Mutating a minibinder against a helix-turn-helix regulator

A tyrosine projects from a helix of the target, a helix-turn-helix transcriptional regulator from Enterobacterales, beside the exposed edge of a strand. A 69-residue minibinder is modelled pairing one of its strands with that edge and laying a helix against the tyrosine. All structures and binding outcomes here are computed predictions, not measurements.

Target: MKPRDTCKPVTKMVVISSPCSFTLHAMTYVVRKHVMFLFKNHDDLALYSTFNRNIEFDDVIVHVPRDASAVLRLVQKFITLRSPPRILALVDNAHVPTLKLLRAMGIFLIFSLHDSLSNIRKLLQDSSIVRYMSSDLHAAIKAVQPAPVWASTWDSFDGVQYLTPTETEIILDLLQGVSHWQIAKKRFVSVKTVSTHKLNALRKMELRVLNEFLITPRR

Starting binder, the first running best: MGRIEIEVGDNIKIVINSEGVSPEELKEALRQIIKFLRVFLKEMKDKLSEEEKKFIREEIRYLEKEVDD

Predicted complex (target, then binder):
């Protein structure tokens, strides 16, 4: 068995997907020794990734809106690759249920649009960084969950149970308004099975009910 | 002058910073860009105009010459 080739020149293949042209433009100034593929449309990247078996991206940066379901299906495709890229979620606001969903999917690199470009550059330059959360996002989690252990150890792997692919697909369908019955029919399972997956996913996300995605706590 | 930008239709842009990149690193980057463009042209035809397809084919040919030189 041959170990990985440690003598290769390293040119990072970075893709970013964002509907925001200011975000895409800002990213072109972060790239120094990378090839960056900039997609204005998540659907185009999703379609490309369905047919792409030969190009391996090192980093995938996705702009995750509050209504995250479509882009997180794209993220799930990358997570399930045999050699998954490093996933960086770029968020424009601190929507805590979405942050909990990202964590439960195993995404621990979460960057706020209000963070500095120098921090993004450091992340891109150092492949060993596997956990990061912008300080404003940390603060938002603490404001909703005053239990300091959870907020101060957000990037800890201890006790984290990740969503299965089935749990992820079901949660994303439910967030898009697909009924339990429609999901059960599509997946050839009972409505009870769909409910079990939903409850397991909620427990892993540390949410009580799925409607938390629709309700923003007042402060 | 170390910046190469390639626009692929209205929705996709490829950026490479060639400053401080060895000739062999640049050729490998260009090979990866060619592979991307070929997959994109083949699998996303329905989202491209004939003018955009022609542009992508010409860009592939240009990049192939750069890799061979």
């Amino acid at each position: 068995m041959k170990p990985r080739d440690t003598c290769k020149p390293v040119t990072k293949m970075v893709v970013i997907s964002s509907p925001c042209s200011f975000t895409l433009h800002a990213m072109t100034y972060v790239v120094r020794k990378h090839v960056m593929f900039l997609f204005k449309n998540h659907d185009d990247l999703a379609l490309y990734s369905t047919f792409n078996r030969n190009i391996e991206f090192d980093d995938v940066i996705v702009h995750v809106p509050r209504d995250a379901s479509a882009v997180l299906r794209l993220v799930q495709k990358f997570i399930t690759l045999r050699s998954p890229p490093r996933i960086l979620a770029l968020v424009d606001n601190a929507h805590v249920p979405t942050l909990k969903l990202l964590r439960a999917m195993g995404i621990f690199l979460i960057f706020s649009l209000h963070d500095s470009l120098s921090n993004i550059r450091k992340l891109l330059q150092d492949s060993s960084i596997v956990r990061y959360m912008s300080s404003d996002l940390h603060a938002a989690i603490k404001a909703v969950q005053p239990a300091p252990v959870w907020a101060s150890t957000w990037d800890s792997f201890d006790g984290v149970q990740y969503l299965t692919p089935t749990e992820t697909e079901i949660i994303l369908d439910l967030l898009q308004g697909v009924s339990h019955w429609q999901i059960a029919k599509k997946r050839f399972v009972s409505v009870k099975t769909v409910s079990t997956h939903k409850l397991n996913a909620l427990r892993k996300m540390e949410l009580r009910v799925l409607n938390e995605f629709l309700i923003t706590p007042r402060r | 002058m170390g910046r190469i930008e390639i626009e692929v239709g209205d929705n996709i842009k490829i950026v490479i910073n060639s400053e401080g990149v060895s000739p062999e690193e640049l050729k490998e980057a260009l090979r990866q860009i060619i592979k991307f463009l070929r997959v994109f042209l083949k699998e996303m035809k329905d989202k491209l105009s004939e003018e955009e397809k022609k542009f992508i084919r010409e860009e592939i040919r240009y990049l192939e010459k750069e890799v061979d030189d």

1. K35R changes a binder helix lysine that touches target N54 and I55 and hydrogen-bonds to the N54 backbone. Adding it should make binding no different. Arginine keeps both neighbours without the hydrogen bond, which suggests that bond matters little. The lysine stays.

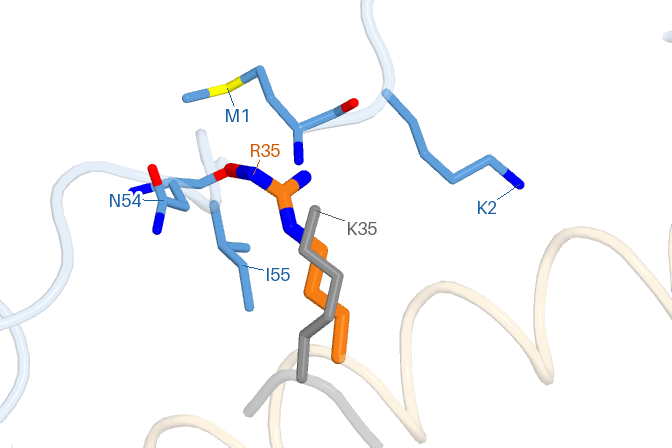
K35R near target N54 and I55, with the old side chain gray, the new one orange and target residues blue. Only one of the repeated predictions is pictured each time, with dashes for its possible hydrogen bonds; a bond that most other predictions lack is treated as absent in the text.

2. I12W+I33R replaces a binder strand residue resting on target F39 and a helix residue resting on target V35. Compared to the running best, the resulting binder is predicted to grip far less firmly and is dropped. It has no reliable modelled placement. Tryptophan's bulk or arginine's charge may disrupt this hydrophobic packing, but their effects cannot be separated.

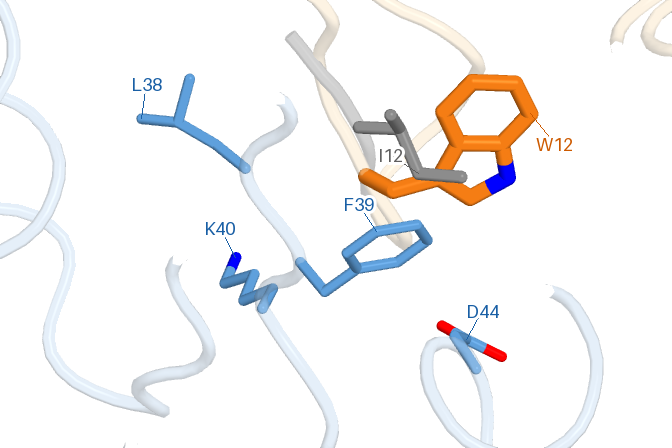
I12W beside target L38, F39, K40 and D44.

3. V15Y alters a binder strand residue whose backbone hydrogen-bonds with that of target M36. When it is introduced, predicted binding is essentially unchanged. Tyrosine keeps the pairing and reaches target T28 and V31, so there seems to be room for a ring but little reward. Valine is retained.

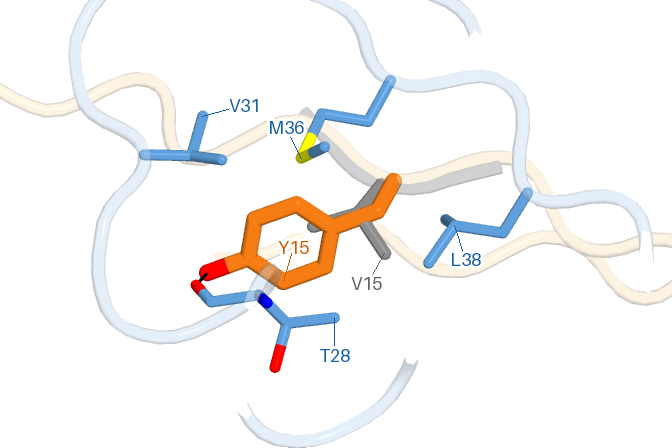
V15Y among target T28, V31, M36 and L38.

4. K45P replaces a binder loop lysine with no lasting target contact. Adding it should make binding tighter, and it joins the running best. Proline makes no steady contact either, though binder V21 now meets target K33 and binder A29 meets target T11. Proline restricts the backbone, so it may help indirectly by stiffening the loop.

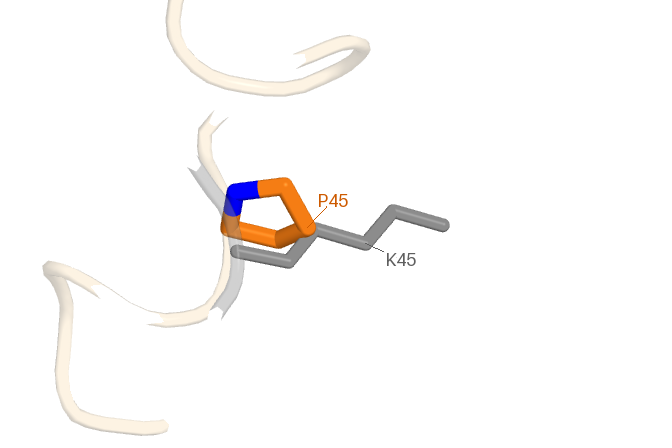
K45P, with no target residue close enough to draw.

5. E19M changes another binder loop residue that has no persistent target partner. It yields a binder expected to grip just as firmly as the running best. Methionine only grazes target R32, probably burying too little surface to matter. It is not kept.

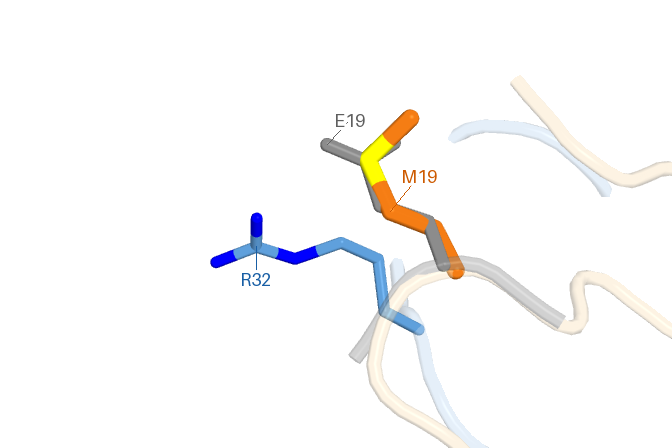
E19M next to target R32.

6. E43F replaces a binder helix glutamate lying against target F51. With it in the running best, predicted binding stays about the same. Phenylalanine touches the same residue, so pairing two aromatic rings apparently offers no advantage here. Glutamate stays.

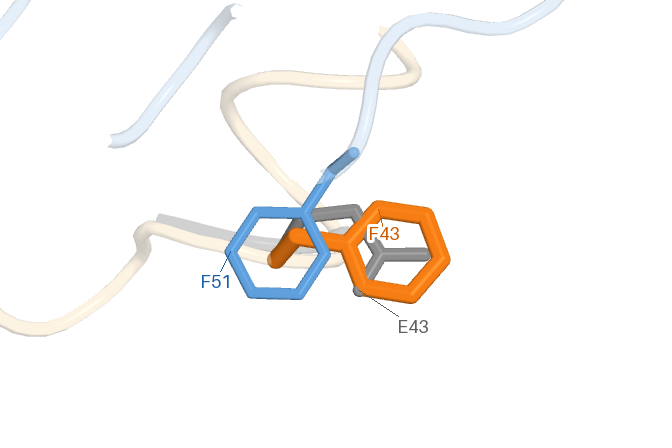
E43F next to target F51.

7. F40V+E43D shrinks two binder helix residues: F40, which brushes target Y48, and E43, which leans on target F51. Adding the pair should tighten binding, and both are carried forward. The new residues keep much the same contacts, while binder V15 reaches target T28 and binder N17 hydrogen-bonds to that residue's backbone. Smaller side chains may let the binder settle better, but neither mutation can be credited alone.

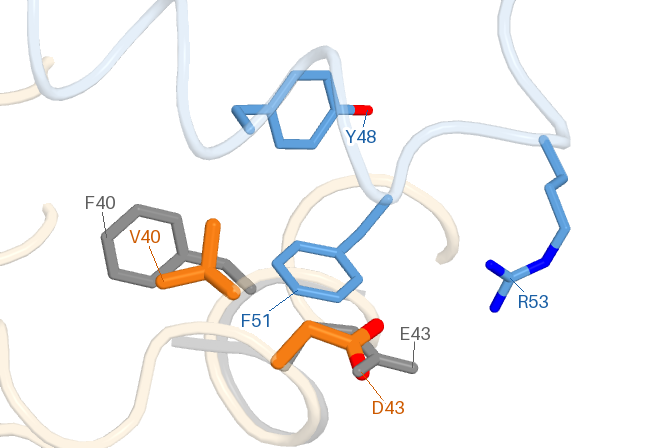
F40V+E43D near target Y48, F51 and R53.

8. N17P replaces a binder loop asparagine that hydrogen-bonds to the backbone of target T28, V31, K33 and H34. It yields a binder predicted to grip more firmly, which becomes the running best. Proline gives up those bonds and nestles against target K33, H34 and V35, while binder S18 gains a backbone hydrogen bond with target R32. The ring probably holds the loop in a shape that fits this surface.

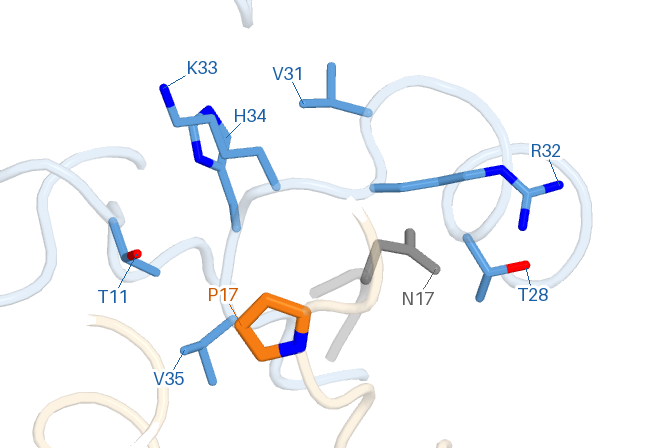
N17P near target T28, V31, R32, K33, H34 and V35.

9. M44Q changes a binder loop methionine seated against target L47 and Y48. When it is introduced, predicted binding weakens, so methionine stays. Glutamine touches target L47 and F51 but leaves Y48, as does binder V39. A polar amide is probably a poor substitute on this hydrophobic patch.

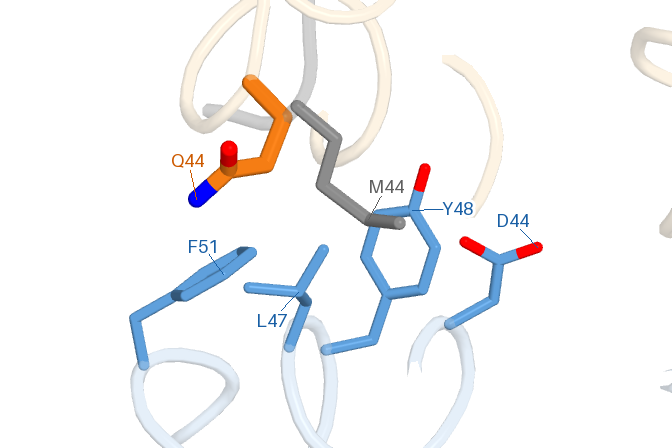
M44Q among target D44, L47, Y48 and F51.

10. I14V+V39D alters a binder strand residue touching target F37 and a helix residue touching target Y48 and F51. Adding both should make no real difference to binding, and neither is kept. V14 still meets target F37, while D39 retains only target Y48. Both substitutions seem tolerated, although opposing effects could cancel.

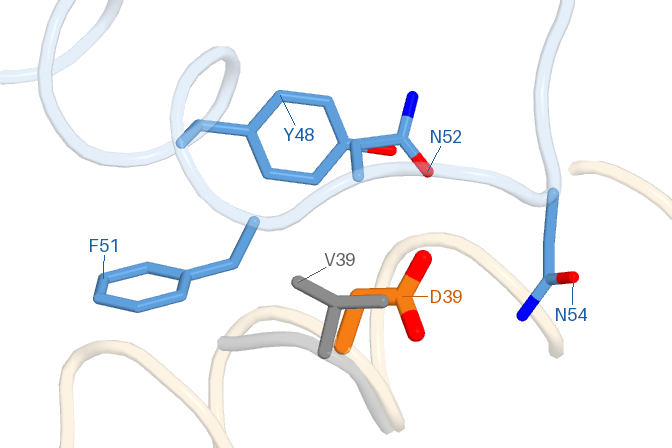
V39D near target Y48, F51, N52 and N54.

11. D43M replaces the binder aspartate lying against target F51. The resulting binder is expected to grip less firmly than the running best and is set aside. Methionine spreads across target D44, L47, Y48 and F51, but binder V40 loses target Y48 and binder K35 loses target I55. Its reach into the patch may displace the helix, so more contacts at one position need not mean a better fit.

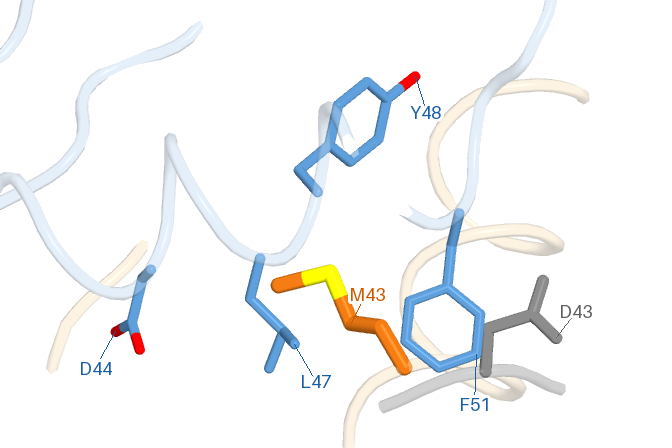
D43M among target D44, L47, Y48 and F51.

12. E25P+K42R changes two binder helix residues: E25 touches target V10, and K42 has no steady partner. With both introduced, predicted binding is weakened, and they are dropped. P25 skims target T11 and R42 skims target F51, while the binder loop at S18, E19 and V21 loses its contacts with target R32 and K33. Proline may distort the helix and adjoining loop, though it is not tested alone.

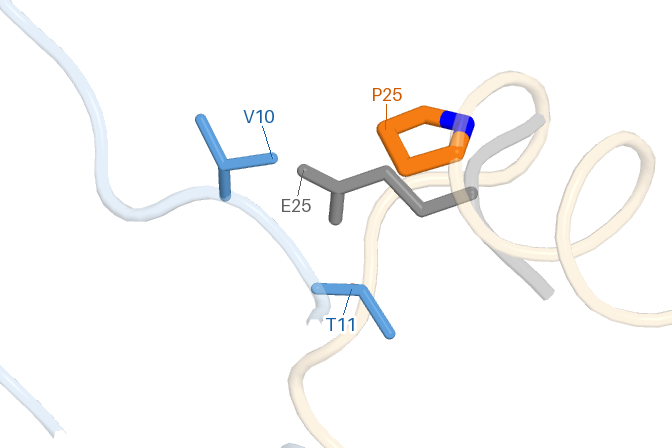
E25P beside target V10 and T11.

13. P17V+V40A replaces the binder proline against target K33, H34 and V35 and the valine against target Y48. Adding them should make binding much weaker, so both are discarded. V17 forms backbone hydrogen bonds with target K33 and H34, but binder S18 loses its bond to target R32, and A40 has no steady contact. A looser loop, a gap beside the tyrosine, or both could be responsible.

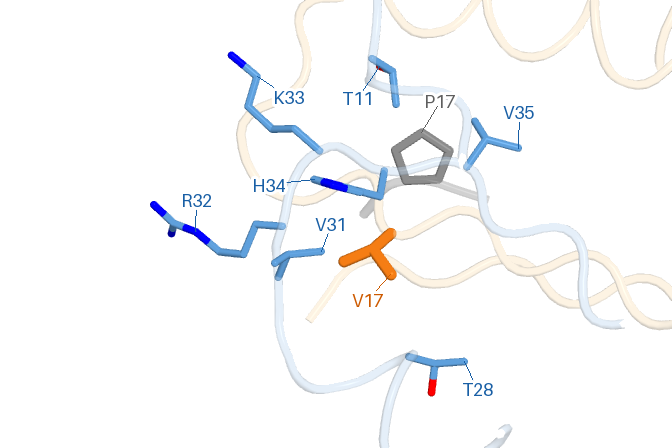
P17V near target T28, V31, R32, K33, H34 and V35.

14. V39L enlarges the binder helix valine touching target Y48 and F51. It yields a binder predicted to grip less firmly, so valine stays. Leucine touches only target Y48, and binder K47 stops nestling against target D44 and L47. Aspartate also lost target F51 in trial 10 without an overall penalty, so leucine's bulk is the likelier problem.

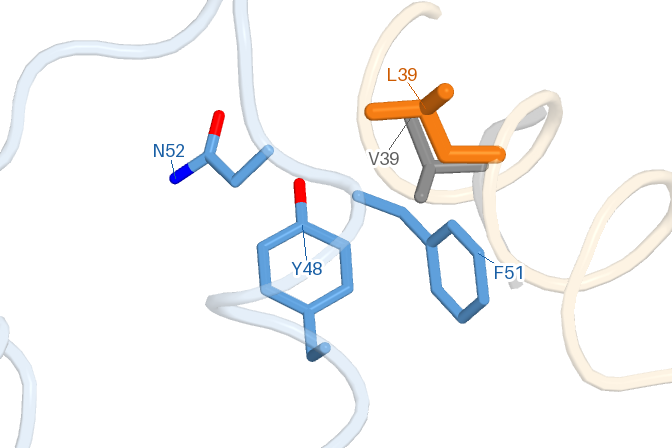
V39L near target Y48, F51 and N52.

15. F36A removes a binder helix ring surrounded by target F37, F39, Y48 and I55. When it is introduced, predicted binding is greatly weakened, and phenylalanine stays. Alanine still touches target F37 and Y48 but loses F39 and I55. A methyl group probably leaves much of this largely aromatic pocket empty.

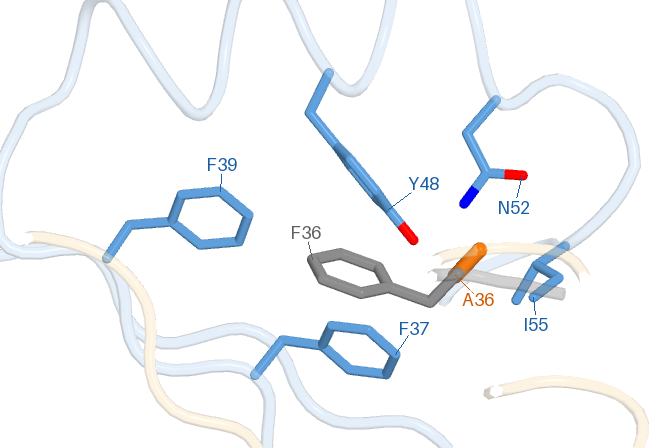
F36A among target F37, F39, Y48, N52 and I55.

The overall best design emerges from trial 8. It carries N17P+F40V+E43D+K45P, has a confidently modelled interface, and is predicted to bind far better than the start.

Final binder: MGRIEIEVGDNIKIVIPSEGVSPEELKEALRQIIKFLRVVLKDMPDKLSEEEKKFIREEIRYLEKEVDD

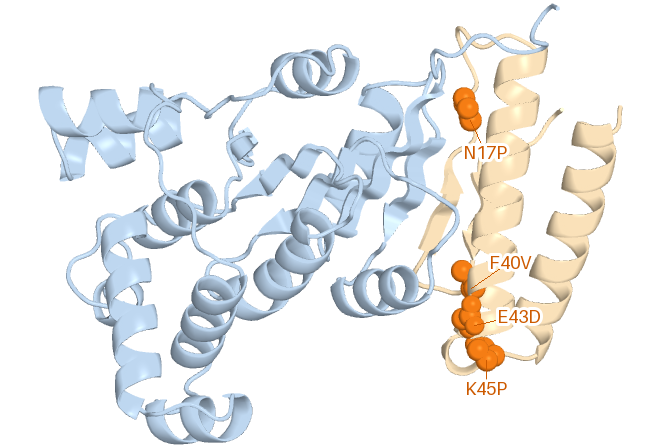
The final complex, with the target pale blue, the binder pale orange and the side chains that differ from the start as orange spheres.

The predictions favor a binder that pairs its backbone with target M36, L38 and K40, and covers target F39, F37 and V35 with aliphatic side chains at binder positions 12, 14 and 33. They favor phenylalanine at binder 36 to fill the pocket beside target Y48, and hydrophobic methionine at binder 44 against target L47 and Y48. Binder K47 keeps a salt bridge with target D44 in the final model.

Along target Y48 and F51, the preferred binder combination is compact: V39, V40 and D43. Proline is favored in the binder loops at 17, against target K33 to V35, and at 45, away from the target.

The predictions argue against leucine at binder 39, methionine at 43, glutamine at 44 and especially alanine at 36. They also disfavor I12W+I33R, P17V+V40A and E25P+K42R, although each pair is judged only as a whole.